Side-chain swaps in a minibinder against a Bacillales maturase

Target, the maturase (possibly a single domain of it): MKEKIRFITNPVWSLSMDERIRKLNQYLMGWIGYFALADAKKILQFTEEWIRRRLRLCLWSQWKRVRTGYRELRSLGLSHVHAIETANTRKGAWRTTKTPQIHKALGVAYWQQQGLKSLVQRYSVIRQA

Starting binder, 63 residues: DLREIIRLLNKSAYAMEDVYDEFEEAKESGELDEETAEKLIDLSEDYIDSFYEMAMIVNEELQ

Structure prediction before any mutation:
Amino acid sequence: MKEKIRFITNPVWSLSMDERIRKLNQYLMGWIGYFALADAKKILQFTEEWIRRRLRLCLWSQWKRVRTGYRELRSLGLSHVHAIETANTRKGAWRTTKTPQIHKALGVAYWQQQGLKSLVQRYSVIRQA
Amino acid sequence: DLREIIRLLNKSAYAMEDVYDEFEEAKESGELDEETAEKLIDLSEDYIDSFYEMAMIVNEELQ
């Protein structure tokens, strides 16, 4: 599982974000039924958080120029000051994915809007059926 | 072969992510003191970024 997710969310490939989300949805929903047979909620919560961090890594890596990062961060609702500071960071991409501004701007709601399916929500649905 | 170099660099980044996770766990459990753990976490984050950056540079040469 971890190896496949790393392949889909590797920032080196020029795979579009829509294609990454589509592949993640297909892969993860294909095996969620096995985890619904067990008490796996905590493991699935950690996995979702990790997937979101990897997706933030990919998206940040696509914003190769400071101007692009600033524009995208402003469109996500960051103030002028926070967007300038974040876009001009000297931190590498992996470290940037845990900064408070990036974590808030590209959080759960953002990825849900982009079509990322929730492992925990699907797990809960299957457990009730 | 440039594809093999990219594969090795990605594999190195993945291994360093596992090391990073172990440092975080050692910090949380108290196995490492907080100051030492934070130094190791910072170093591991730099290595992860460096491996991905190198892989991206090599990948551009394939284009």

The site combines basic target residues (R6, R53, R54, R95, K98) with two nonpolar features: W94, and a loop carrying P11, V12 and W13. The binder meets it with two helices. All structures and binding changes here come from computer prediction, and none is measured at the bench.

1. The candidate combines three binder swaps in helix 2: E45L, Y52L and M56K. E45 forms salt bridges with target R53, R95 and K98, Y52 hydrogen-bonds to target R54 and touches P11 and L57, and M56 rests on target P11 and V12. Predicted affinity for this variant goes down. It cannot be placed reliably on the target, and the loss cannot be assigned to any one swap.

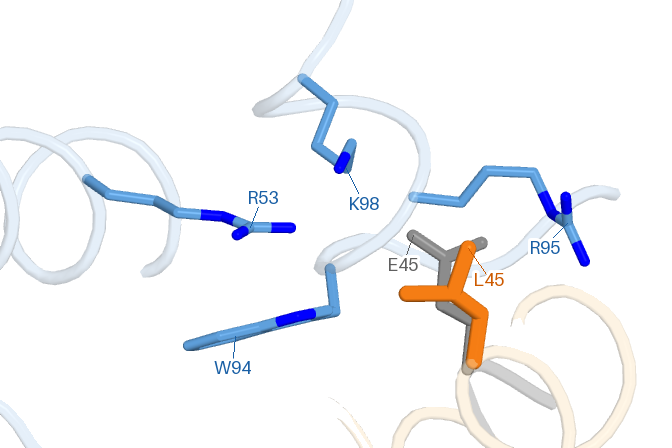
Binder swap E45L near target R53, W94, R95 and K98, with the old side chain gray, the new one orange and target residues blue. The close-ups each come from a single predicted structure, whose polar contacts are dashed; the text goes by what most predictions agree on, which may be fewer bonds.

2. D46E, D49Y and N59L go into the starting design. D46 pairs with target R95, D49 hydrogen-bonds to the target backbone at A93 and W94, and N59 touches target V12. Should these swaps be adopted, the target is expected to be held more weakly. The binding geometry is uncertain, and any of the three could be responsible.

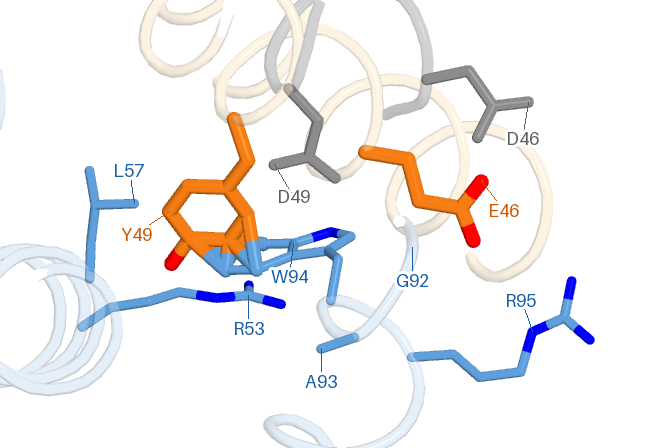
D49Y and D46E, with target R53, L57 and G92 through R95.

3. D49Y now stands alone, replacing an aspartate that lies against target G92 and W94 while bonding to the backbone there. On assessment, the binder is predicted to underperform the best design so far, still the starting one. No dependable contacts emerge, but a tyrosine ring may be too bulky so near the target's main chain.

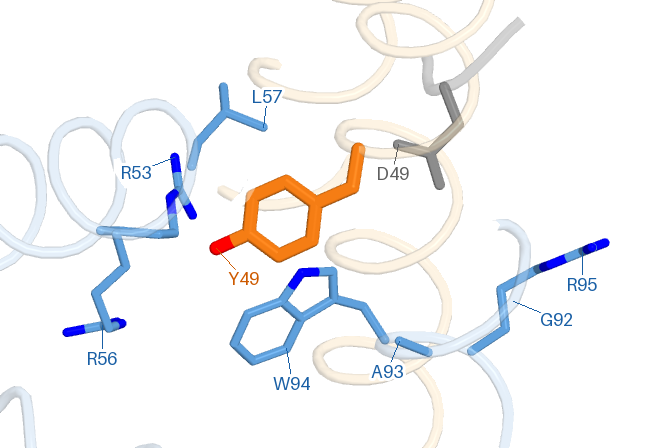
D49Y, with target R53, R56, L57 and G92 through R95.

4. E17K reverses a charge in helix 1, where E17 bridges to target R6 and R54 and leans on W94. Predicted affinity for the E17K variant falls. The complex is poorly defined; repulsion between the lysine and those arginines is a plausible cause.

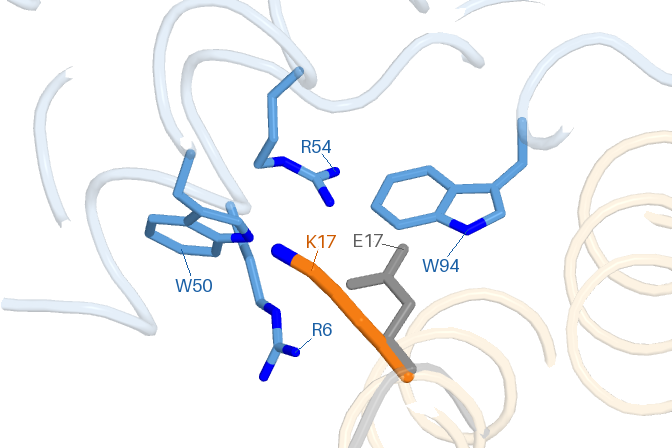
E17K, laid onto the earlier design's pose, with target R6, W50, R54 and W94.

5. E17Q keeps the shape of the glutamate that pairs with target R6 and R54 but removes its charge. Should it be adopted, the modelled grip on the target will be weaker. Again there is no trustworthy placement. Since a neutral side chain also loses ground, the negative charge itself probably matters.

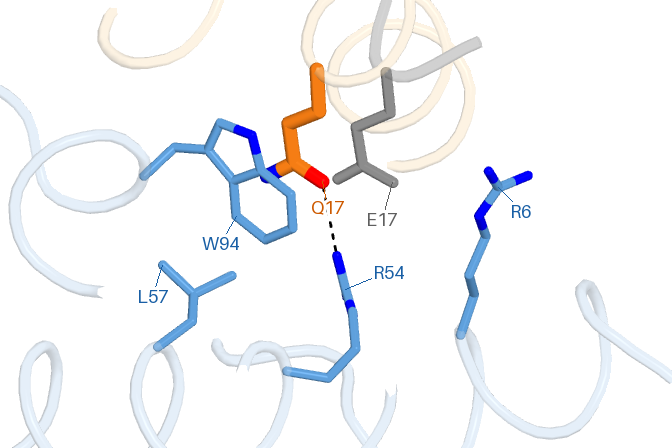
E17Q, with target R6, R54, L57 and W94.

6. Y14T, E17S and D18S put small polar groups along helix 1. Y14 lies against target R6 and hydrogen-bonds to target N10, E17 pairs with R6 and R54, and D18 pairs with target K2 and R6. The candidate is computed to underperform the best design so far. Its contacts cannot be read with confidence. Losing the acid at 17 might suffice, so the roles of 14 and 18 stay open.

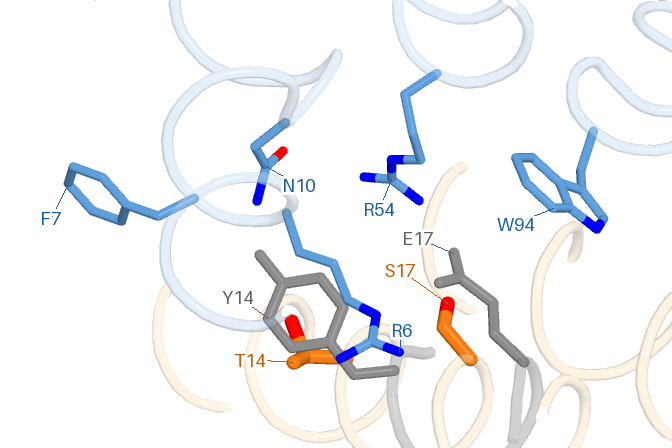
Y14T and E17S, with target R6, F7, N10, R54 and W94.

7. E60F, near the end of helix 2, replaces a glutamate that forms a salt bridge with target K64. Predicted affinity for the E60F variant stays about the same. F60 finds no lasting partner on the target, which suggests that this peripheral bridge is worth little. The swap is not kept.

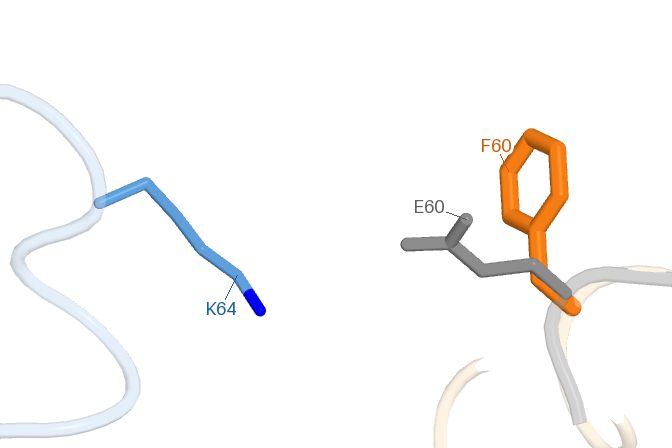
E60F, with target K64.

8. E45L is tried by itself. Besides its bridges to target R53, R95 and K98, E45 lies against W94 and R95. Should E45L be adopted, a looser hold on the target is predicted. The variant has no well-defined position on the site. Leucine could offer nonpolar contact, but that apparently cannot replace a carboxylate amid basic residues.

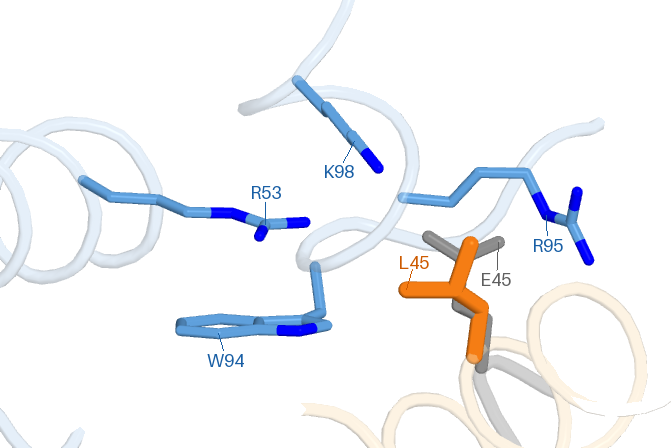
E45L, with target R53, W94, R95 and K98.

9. E45R puts a positive charge where the glutamate meets target R53, R95 and K98. When assessed, the binder falls short of the best design so far in predicted binding. Its placement is unreliable too. With both leucine and arginine disfavored, position 45 seems to need an acid.

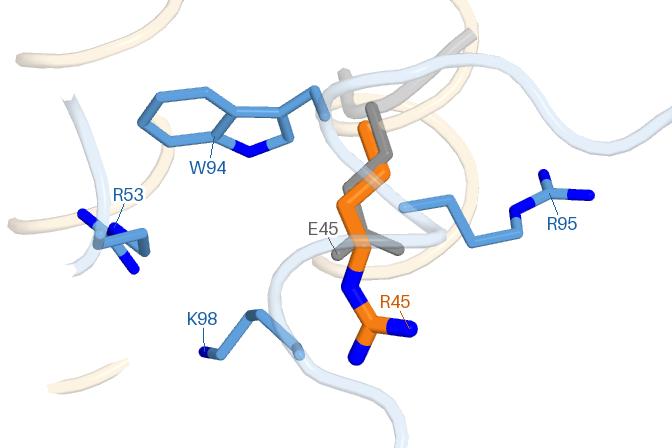
E45R, with target R53, W94, R95 and K98.

10. D49Q substitutes a longer, neutral amide for the aspartate bonded to the target backbone at A93 and W94. Predicted affinity for the D49Q variant goes up, and it becomes the best design so far. Q49 itself makes no persistent contact. Elsewhere, binder Y14 gains a hydrogen bond to the backbone of target R6 and contact with target N10, while binder Y20 trades its bond to R53 for contact with W94. The bridges from binder E17 to R6 and from D18 to K2 disappear. The gain may come from this resettling, as local contacts do not explain it.

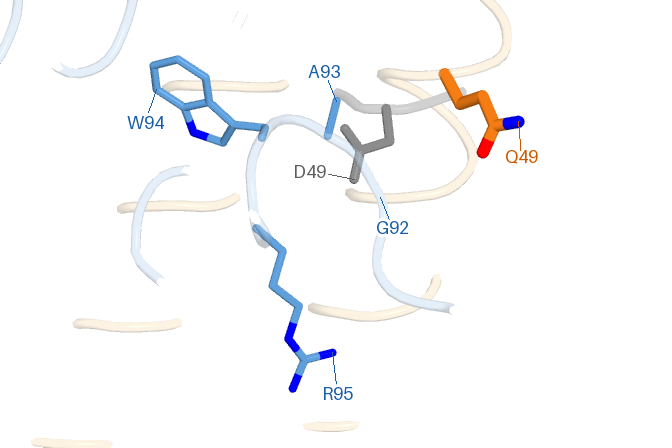
D49Q, with target G92, A93, W94 and R95.

11. A15K, Q49D and Y52F are made on the D49Q design. Neither A15 nor Q49 consistently touches the target, while Y52 sits against target P11 and V12 and hydrogen-bonds to R54. Should the set be adopted, the target is expected to be held far more weakly. No credible arrangement results. The candidate undoes the previous gain, removes a hydroxyl and adds a charge, and it cannot separate these effects.

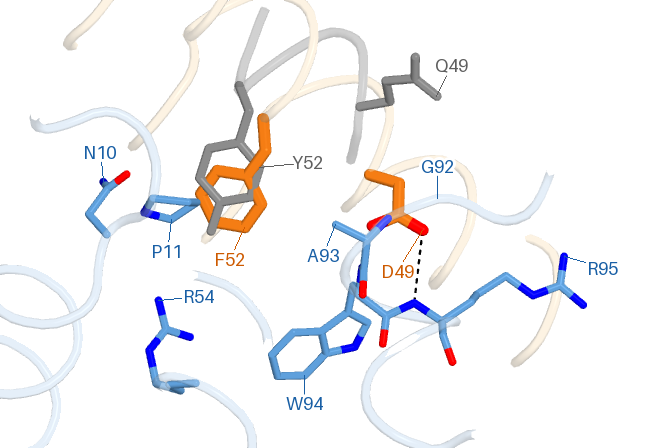
Y52F and Q49D, with target N10, P11, R54 and G92 through R95.

12. Y52Q exchanges the tyrosine spanning target P11, V12 and R54 for a flexible polar side chain. The binder is predicted to underperform the best design so far by a wide margin. New contacts are unresolved, but glutamine probably cannot both cover the loop and reach the arginine.

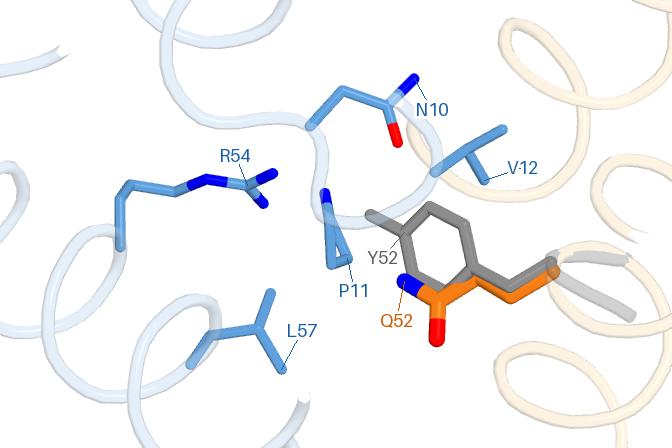
Y52Q, with target N10, P11, V12, R54 and L57.

13. Y52F keeps the ring that meets target P11 and V12, removing only the hydroxyl that bonds to R54. Predicted affinity for the Y52F variant drops sharply. The binder again lacks a convincing placement. Neither a ring nor a polar group alone suffices here, suggesting that the ring positions the hydroxyl for R54.

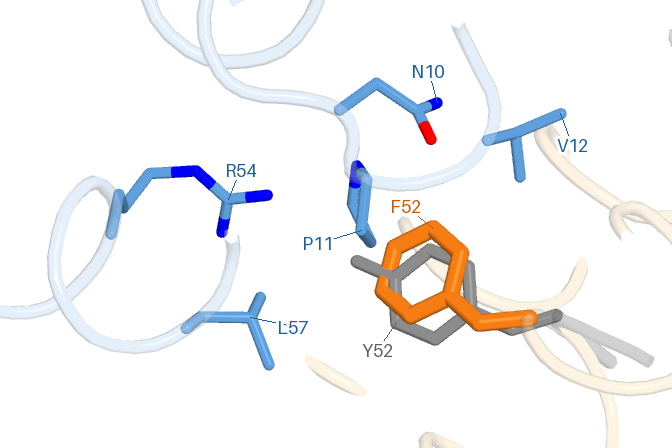
Y52F, with target N10, P11, V12, R54 and L57.

14. Q49D, M56R and N59Y go into the D49Q design. Q49 has no regular partner, and M56 and N59 both touch target V12. Should these swaps be adopted, the target is predicted to be held more tightly, so all three carry forward. The restored D49 meets target G92 and bonds to the A93 backbone, R56 only grazes P11 and V12, and Y59 lies across V12 and W13. Binder Y14 loses its packing against target N10. Broader coverage of the nonpolar loop by Y59 is a reasonable explanation, but no candidate isolates it.

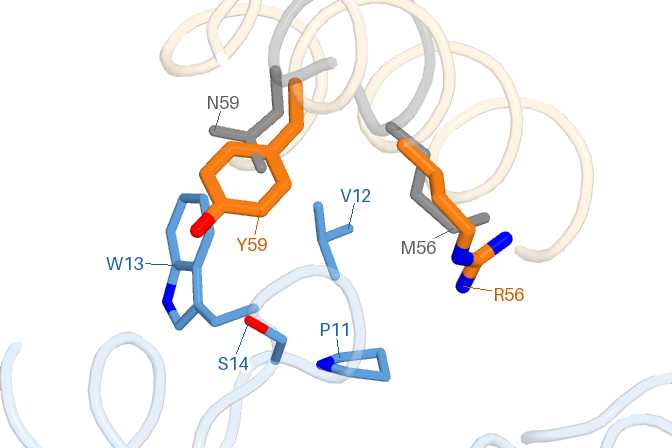
N59Y and M56R, with target P11, V12, W13 and S14.

15. D46K reverses a charge in helix 2. D46 pairs with target R95 in the starting design but has no stable contact in the current one. On assessment, the binder is predicted to outperform the best design so far, and the swap is kept. K46 does not settle against the target either, so contacts leave the gain unexplained.

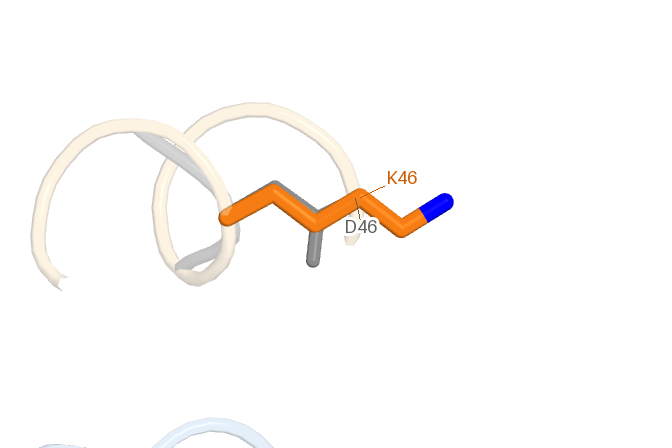
D46K, with no target residue close enough to be drawn.

16. D49Y is made on the design carrying K46, R56 and Y59, where D49 touches target G92 and bonds to the A93 backbone. Predicted affinity for this variant goes down steeply. Y49 forms no lasting contact, and binder E45 and A55 lose their packing against target G92 and V12, respectively. The ring may push helix 2 out of position, whereas a slimmer, flexible glutamine could turn aside.

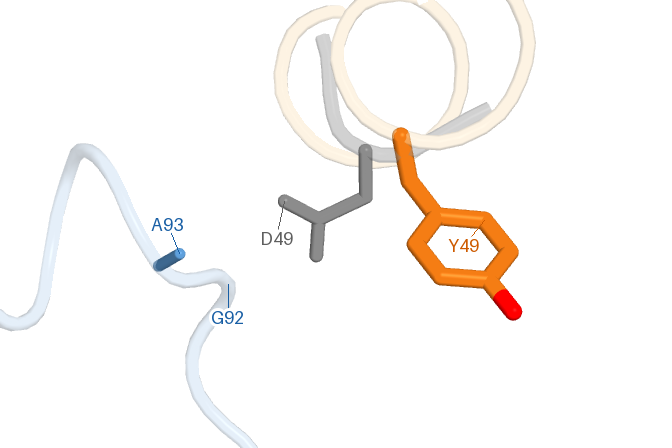
D49Y, with target G92 and A93.

The best design overall is candidate 15, which differs from the start by D46K, M56R and N59Y. It is predicted to bind far better than the starting design, with a confidently modelled interface.

Final sequence: DLREIIRLLNKSAYAMEDVYDEFEEAKESGELDEETAEKLIDLSEKYIDSFYEMARIVYEELQ

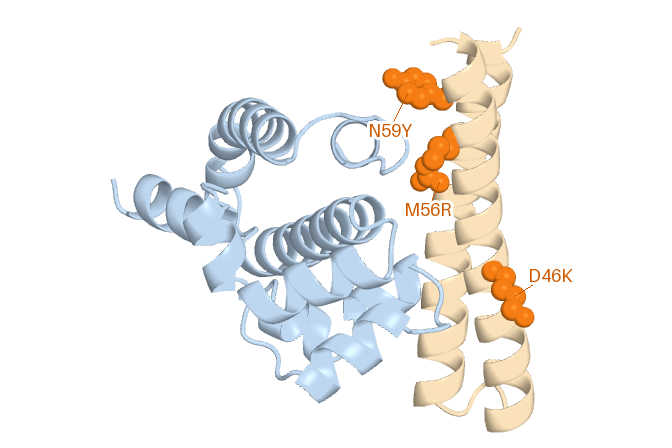
The final complex, with the target pale blue, the binder pale orange and the side chains that differ from the start as orange spheres.

The predictions favor a binder with acids at 17 and 45, facing target R54 and R95, and tyrosine at 52, with its ring on P11 and V12 and its hydroxyl at R54. Position 49, beside the target backbone, accepts aspartate or glutamine. Y59 over target V12 and W13 is favored as part of a set with R56 and D49, and lysine is preferred to aspartate at 46 for no evident reason. In the final model, binder Y20 and I48 also cover target W94, and D21, E24, E38 and D42 add salt bridges, though no swap tests these. The predictions argue against neutral or positive side chains at 17 and 45, a bulky ring at 49, and giving up the tyrosine at 52, even for phenylalanine.